Side-chain replacements in a nanobody against a glutathione S-transferase domain protein

The target was a glutathione S-transferase domain protein from Hyphomicrobiales: MKRARLRSSFGASEAAEFSSLVPYIVYKICSADEWRTAEERGEFDGNPDDERDGFVHLSNADQVEGTLEKHFAGRKDLVLIGFDADALPSLRWEPSRRGEMFPHHYGSLPLAAVFSVEPITAPDDGEAAEEA

The starting binder was this nanobody, numbered sequentially along its chain: QVQLQESGGGLVQAGGSLRLSCAASGRTLSLQLMGWFRQAPGKEREFVAAVSWITGKTYNADSVKGRFTISRDNAKNTVSLQMNSLKPEDTAVYYCAAFQISVLQGSDSTYWGQGTQVTVSS

In silico complex, binder last:
Amino acid sequence: MKRARLRSSFGASEAAEFSSLVPYIVYKICSADEWRTAEERGEFDGNPDDERDGFVHLSNADQVEGTLEKHFAGRKDLVLIGFDADALPSLRWEPSRRGEMFPHHYGSLPLAAVFSVEPITAPDDGEAAEEA
Amino acid sequence: QVQLQESGGGLVQAGGSLRLSCAASGRTLSLQLMGWFRQAPGKEREFVAAVSWITGKTYNADSVKGRFTISRDNAKNTVSLQMNSLKPEDTAVYYCAAFQISVLQGSDSTYWGQGTQVTVSS
């Protein structure tokens, strides 16, 4: 029912929704050091795998957890960077070897396209030391 | 957890100006948007203006374009709303709001201040 989200019984009803301002976001996982370097340069050039492959590997929101588990397990000091897809001029969705579509950006990621920065906290980080 | 503190509300005559300020504290590193909403008596809360915390891109409701300017100060974790050419219909409680998405927690959150009264007399 498409109209259920727009119902108004008493005239103009403009429910306060930040969510309508949120762009489509694609994500990059990198180290805090890599991110700091990108902030100084004004763009993110990619990690060694990205350079080898010729494009920057990104993730949709629902692919972030899998990418973290598969490629970053046990790593510390990571950040998750969200980019406004509409601000990425060379973004393409291309299949992996298993056929799942992933976003790839052919070129550096400009910092002007950043929408979010989220630190990645590893489970048991630091708190496990108190169990002994 | 983000706490928001508004200031700067008050009584002003039509055609006048007022500047609202909102300070954010707590876990502010992951905020994506901050802005202002307002609610007049007997009406639903409505969007006024927002700014992207990281890029500085601004958003304004049509009813306030050209009259209100939102700005941010990341060093102070504040946003401000400069309100010019005020009209009686701008009378409302103005709420600071902040939006935070966490992909890792699978959640999004909107945080609200307690509101500051703006009254525009004719």
């Amino acid at each position: 029912m498409k109209r259920a989200r727009l119902r108004s019984s008493f005239g103009a009803s403009e429910a306060a929704e930040f969510s309508s301002l949120v762009p489509y976001i694609v994500y990059k996982i990198c180290s805090a050091d890599e991110w700091r370097t990108a902030e100084e340069r004004g763009e993110f050039d990619g990690n060694p795998d990205d350079e080898r492959d010729g494009f920057v590997h990104l993730s949709n929101a629902d692919q972030v957890e899998g990418t973290l588990e598969k490629h970053f397990a046990g790593r510390k000091d990571l950040v998750l960077i969200g980019f406004d897809a509409d601000a990425l001029p060379s973004l393409r969705w291309e299949p992996s070897r298993r056929g799942e579509m992933f976003p790839h950006h052919y070129g550096s990621l400009p910092l002007a396209a950043v929408f979010s920065v989220e630190p990645i906290t590893a489970p048991d980080d630091g708190e496990a030391a108190e169990e002994a | 957890q983000v706490q928001l503190q508004e200031s700067g509300g008050g009584l002003v005559q039509a055609g006048g100006s007022l500047r609202l300020s909102c300070a954010a504290s707590g876990r502010t590193l992951s905020l994506q948007l901050m802005g202002w909403f307002r609610q007049a008596p007997g009406k639903e809360r409505e969007f006024v203006a927002a700014v992207s915390w990281i890029t500085g891109k601004t958003y304004n409701a049509d009813s306030v374009k050209g009259r209100f300017t939102i700005s941010r100060d990341n060093a102070k974790n504040t946003v401000s709303l400069q309100m010019n050419s005020l009209k009686p219909e701008d009378t409302a409680v103005y709420y600071c709001a902040a939006f935070q998405i966490s992909v890792l927690q699978g959640s999004d959150s909107t945080y609200w201040g307690q509101g500051t009264q703006v009254t525009v007399s004719s």

All structures and binding effects here were computed, and experiments might show otherwise.

The first step, S52R, replaced a CDR2 serine that had no stable contact with the target. Incorporating it boosted predicted affinity, and the variant became the running best. Arg52 lay against target Pro23 and Phe115 and formed a salt bridge with target Asp84, while binder Ser30 gained a hydrogen bond to the backbone of target Val117. The long, positive side chain probably reached a carboxylate that serine could not.

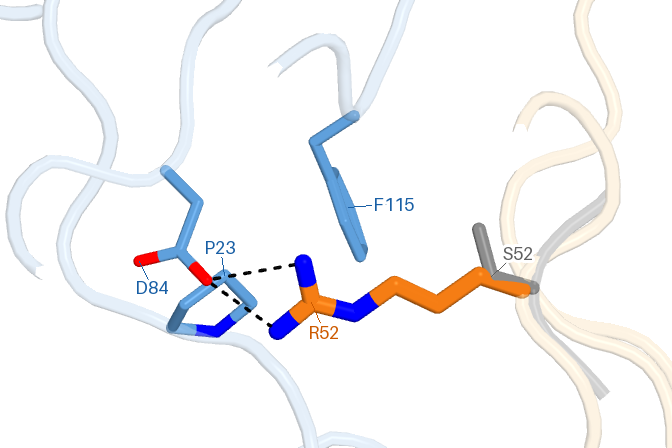
S52R, with the old side chain gray, the new one orange, and target Pro23, Asp84 and Phe115 blue. Throughout, dashed lines are the polar contacts of just the one model drawn; the text follows the consensus of the predictions, so the two can differ.

I101N altered a CDR3 isoleucine that only grazed target Val22, Ile25, Phe115 and Glu118. Judged against the running best, it conferred essentially no change in predicted binding and was not kept. Asn101 made no lasting contact, and binder Ser30 and Val103 lost their hydrogen bonds to the target. The isoleucine had apparently contributed little.

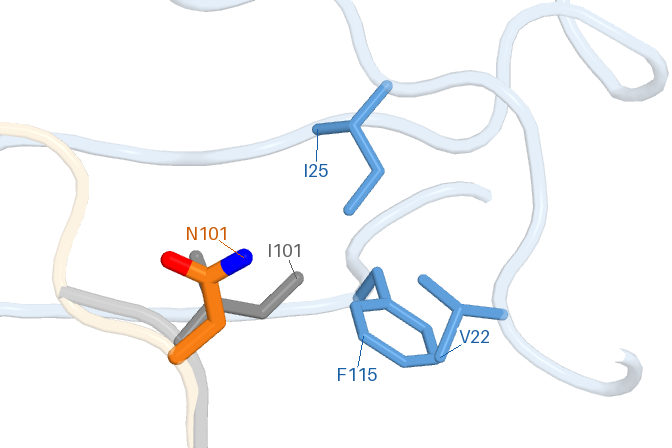
I101N beside target Val22, Ile25 and Phe115.

The next step combined I54F, A97R and F99W. In CDR2, Ile54 had rested on target Val114 and Ser116; in CDR3, Ala97 had touched target Phe18, and Phe99 target Phe18 and Val22. The variant's modelled grip loosened, and it was dropped. Phe54 met target Trp35, Val114 and Val117, and Arg97 and Trp99 kept their predecessors' partners, but binder Leu33 lost target Phe115. The added bulk may have disturbed the fit, though no single replacement could be blamed.

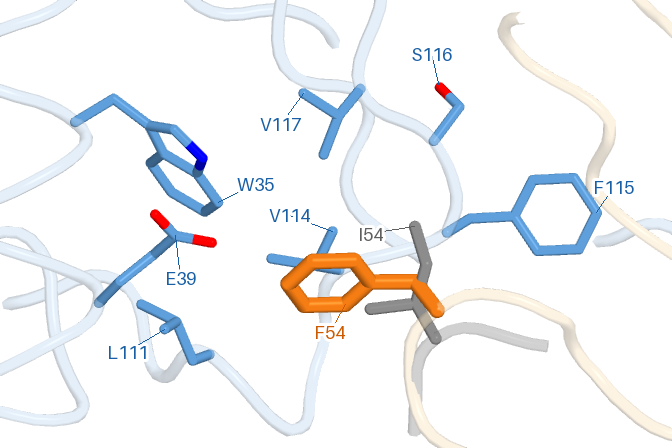
I54F among target Trp35, Val114, Ser116 and Val117.

G35K, I54V and A97S came together. Gly35 in CDR1 had brushed target Phe18, which binder Ala97 also touched, and binder Ile54 had lain on target Val114 and Ser116. These replacements greatly weakened predicted binding and were discarded. The binder could not be placed reliably, so its new contacts were unknown. A lysine crowded against the target's Phe18 ring was one possible cause.

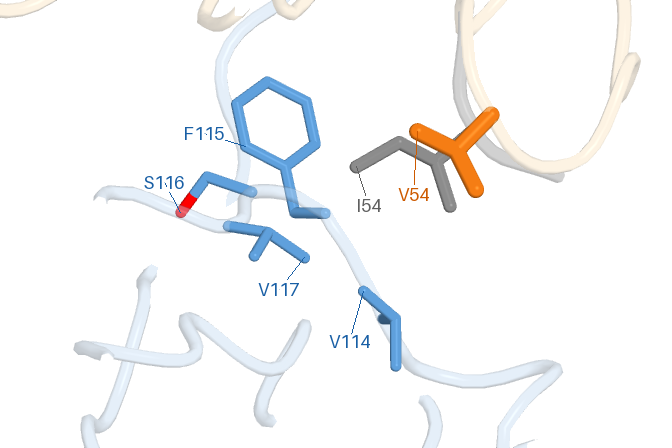
I54V laid onto the earlier design's pose, with target Val114, Phe115, Ser116 and Val117.

Another step joined S30K, F99T and I101F. Ser30 in CDR1 had bonded to the backbone of target Val117, binder Phe99 had covered target Phe18 and Val22, and binder Ile101 had made only glancing contacts. If these replacements were made, the prediction ran, binding would be severely compromised, so they were set aside. Lys30 formed a salt bridge with target Glu118, but Thr99 did not reach target Val22, and Phe101 merely skimmed target Phe115. The binder shifted, and its Val103 lost target Leu80 and a backbone hydrogen bond to target Glu118. These losses seemingly outweighed the new charge pair.

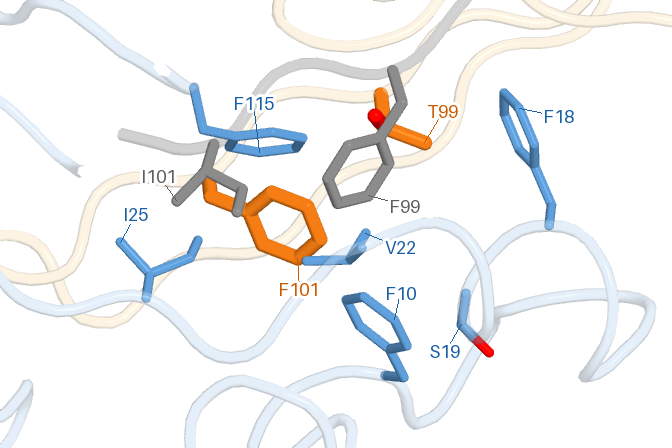
I101F and F99T with target Phe18, Val22, Ile25 and Phe115.

L33Y changed a CDR1 leucine nestled among target Phe18, Leu21 and Phe115. Incorporating it sharply reduced predicted affinity, and leucine stayed. No dependable bound arrangement emerged. This hydrophobic site probably had no room for a rigid ring, or no partner for its hydroxyl.

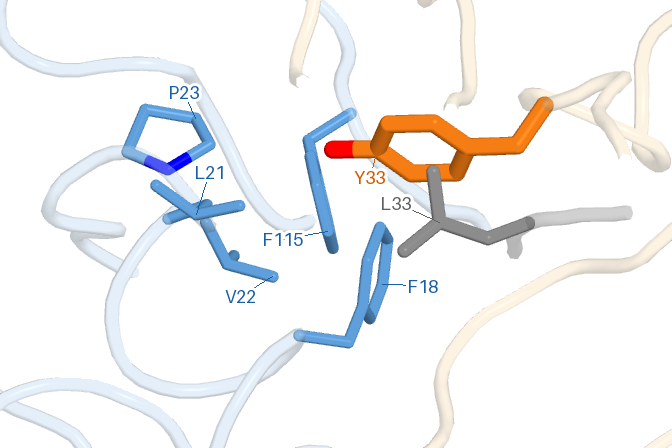
L33Y among target Phe18, Leu21 and Phe115.

F99R replaced the CDR3 ring that lay on target Phe18 and Val22. Judged against the running best, it made little difference to computed binding and was not adopted. Arg99 still touched target Phe18 and hydrogen-bonded to target Ser19, although binder Val103 lost its hold on target Leu80 and Glu118. Arginine's long hydrocarbon stem and polar tip may together have stood in for the ring.

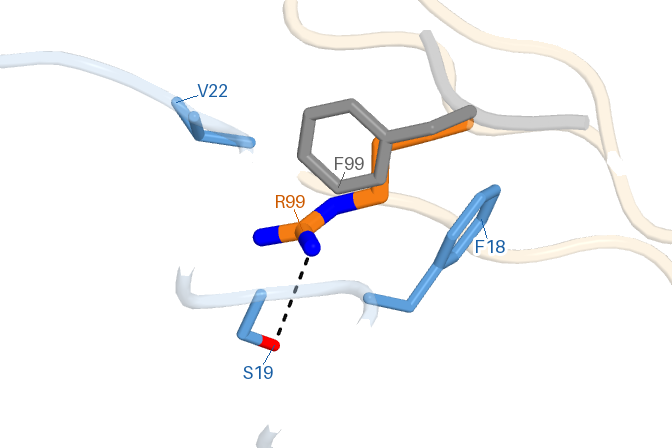
F99R beside target Phe18, Ser19 and Val22.

L33F, A98L and S102Y followed as a group. Binder Leu33 had sat among target Phe18, Leu21 and Phe115; in CDR3, Ala98 had grazed target Phe18 and Ser102 had hydrogen-bonded to target Glu118. The variant's predicted grip loosened greatly, and it was rejected. With no trustworthy model of the complex, the cause was uncertain, although the L33Y result suggested that a ring at position 33 contributed.

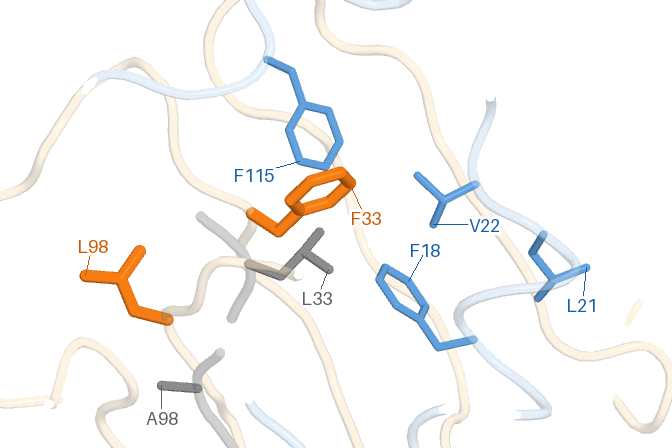
L33F and A98L with target Phe18, Leu21, Val22 and Phe115.

R52G removed the CDR2 side chain that paired with target Asp84 and leaned on target Pro23 and Phe115. This truncation weakened predicted binding, so arginine remained. Gly52 had no persistent contact, and binder Ser30 lost its bond to target Val117. Like the original serine, glycine presumably left the target's Asp84 out of reach.

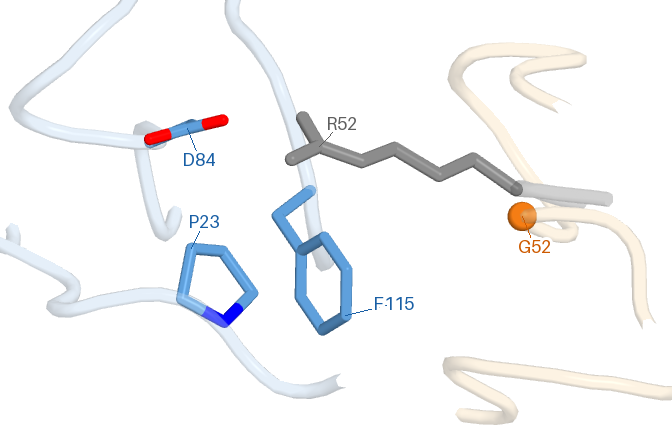
R52G beside target Pro23, Asp84 and Phe115.

L29R replaced a CDR1 leucine resting on target Pro119. If it were made, binding was expected to be largely untouched, and the running best stood. Arg29 found no regular partner, binder Ser30 lost its hydrogen bond, and binder Leu104 gained target Leu80. The proline contact appeared dispensable.

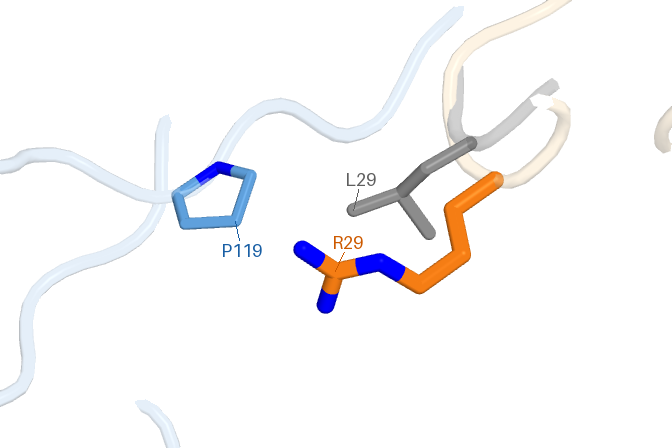
L29R beside target Pro119.

I101D put an acid where the CDR3 isoleucine had skimmed target Val22, Ile25, Phe115 and Glu118. Incorporating it did not appreciably alter predicted affinity, and it was not retained. Asp101 lightly touched target Tyr27 and Glu118, while binder Ser30 and Val103 lost their hydrogen bonds. Tolerance of a negative charge near a glutamate suggested that this position was only loosely engaged.

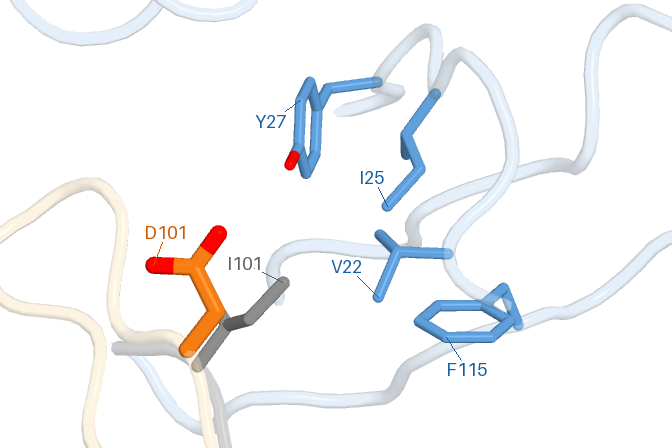
I101D with target Val22, Ile25, Tyr27 and Phe115.

The next step combined T28I, I101N and S102T. Thr28 in CDR1 had lacked a stable contact, binder Ile101 had only brushed the surface, and binder Ser102 had hydrogen-bonded to target Glu118. Judged against the running best, the trio conferred improved predicted binding and was carried forward with Arg52. Ile28 still had no firm partner, Asn101 grazed target Tyr27 and Glu118, and both Thr102 and binder Ser30 settled against that glutamate. Binder Arg52 lost target Pro23. Threonine's extra methyl may have improved packing, but the contacts did not clearly explain the gain, and I101N alone had been neutral.

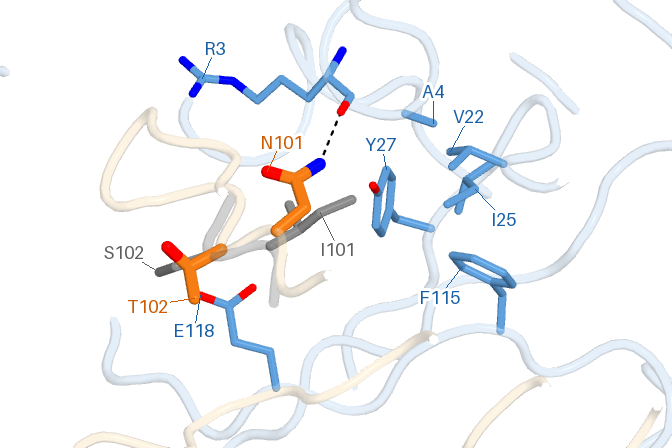
I101N and S102T with target Val22, Tyr27, Phe115 and Glu118.

R52P replaced the arginine that now bridged to target Asp84 and touched target Phe115. The variant's computed grip loosened, and it was dropped. Pro52 kept the phenylalanine contact, but the binder shifted and its Ser30 lost the bond to target Val117. Nonpolar contact apparently could not substitute for the salt bridge.

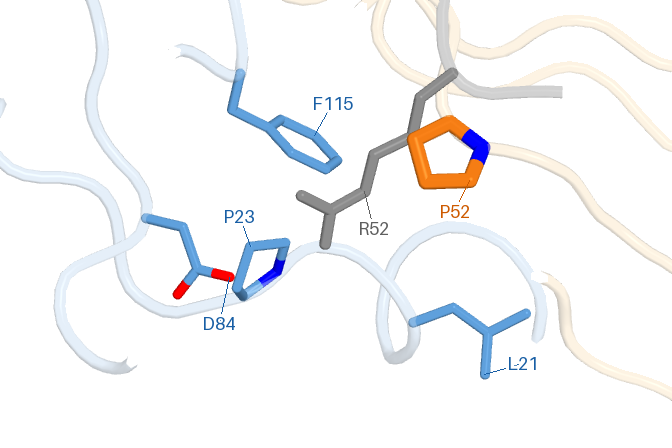
R52P with target Leu21, Pro23, Asp84 and Phe115.

R52S, F99L and N101I were then made together. Binder Arg52 had engaged target Asp84 and Phe115, binder Phe99 now lay on target Leu6, Phe18 and Val22, and binder Asn101 had skimmed target Tyr27 and Glu118. This partial reversion greatly weakened predicted binding and was not kept. Ser52 only brushed target Phe115, Leu99 retained just target Phe18, and Ile101 met target Val22. The lost salt bridge probably mattered, perhaps compounded by reduced packing at position 99.

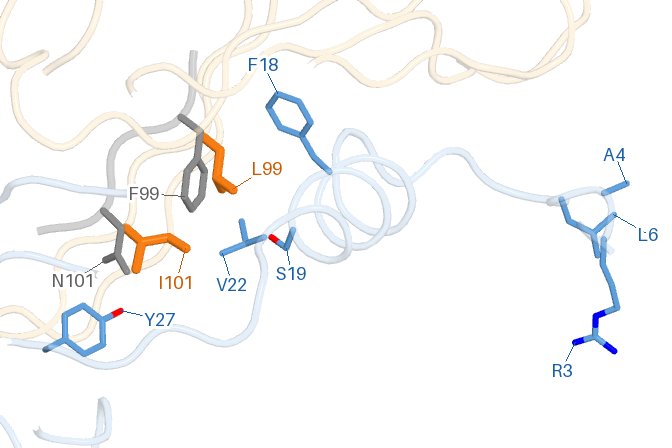
F99L and N101I with target Leu6, Phe18, Val22 and Tyr27.

T55D, V103A and T110R formed another step. Thr55 in CDR2 had grazed target Leu111, Ala112 and Val114. In CDR3, Thr110 had brushed target Phe18, while Val103 had fitted among target Tyr27, Ala61, Val64 and Leu80 and made a backbone hydrogen bond to target Glu118. If these replacements were made, binding was predicted to be badly compromised, so the running best was unchanged. The binder's position could not be resolved with confidence. Shrinking the valine could have left a cavity, and either new charge could have suited its nonpolar surroundings poorly.

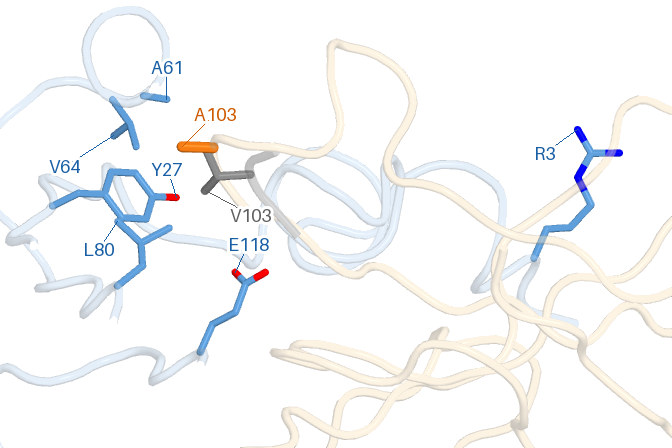
V103A among target Tyr27, Ala61, Val64, Leu80 and Glu118.

The best design overall carried T28I, S52R, I101N and S102T. Its interface was modelled confidently, and it was predicted to bind far better than the starting nanobody: QVQLQESGGGLVQAGGSLRLSCAASGRILSLQLMGWFRQAPGKEREFVAAVRWITGKTYNADSVKGRFTISRDNAKNTVSLQMNSLKPEDTAVYYCAAFQNTVLQGSDSTYWGQGTQVTVSS

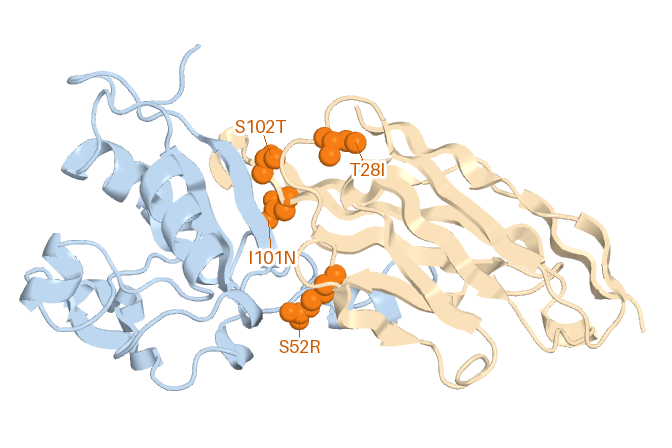
The whole final complex, with the target pale blue, the binder pale orange, and side chains that differ from the start as orange spheres.

The predictions favored a binder that covered the target's hydrophobic surface and supplied a well-placed positive charge. The clearest preferences were for arginine at binder position 52, reaching target Asp84, and leucine at 33, fitting among target Phe18, Leu21 and Phe115. Binder Phe37, Phe47 and Tyr59, never varied, added aromatic cover over target Phe18 and Leu21, and position 99 accepted phenylalanine or arginine against target Phe18. Binder Val103 filled the nonpolar site by target Tyr27 and Leu80, while the binder's small, polar Ser30 and Thr102 lay along the target strand at Val117 and Glu118, though none of these was changed alone.

Binder positions 29 and 101 were tolerant. The predictions disfavored giving up Arg52 or putting an aromatic ring at 33. Less certainly, since the evidence came from combined replacements, they also disfavored smaller side chains at 99 or 103 and new charges near target Phe18 at binder positions 35, 97 or 110.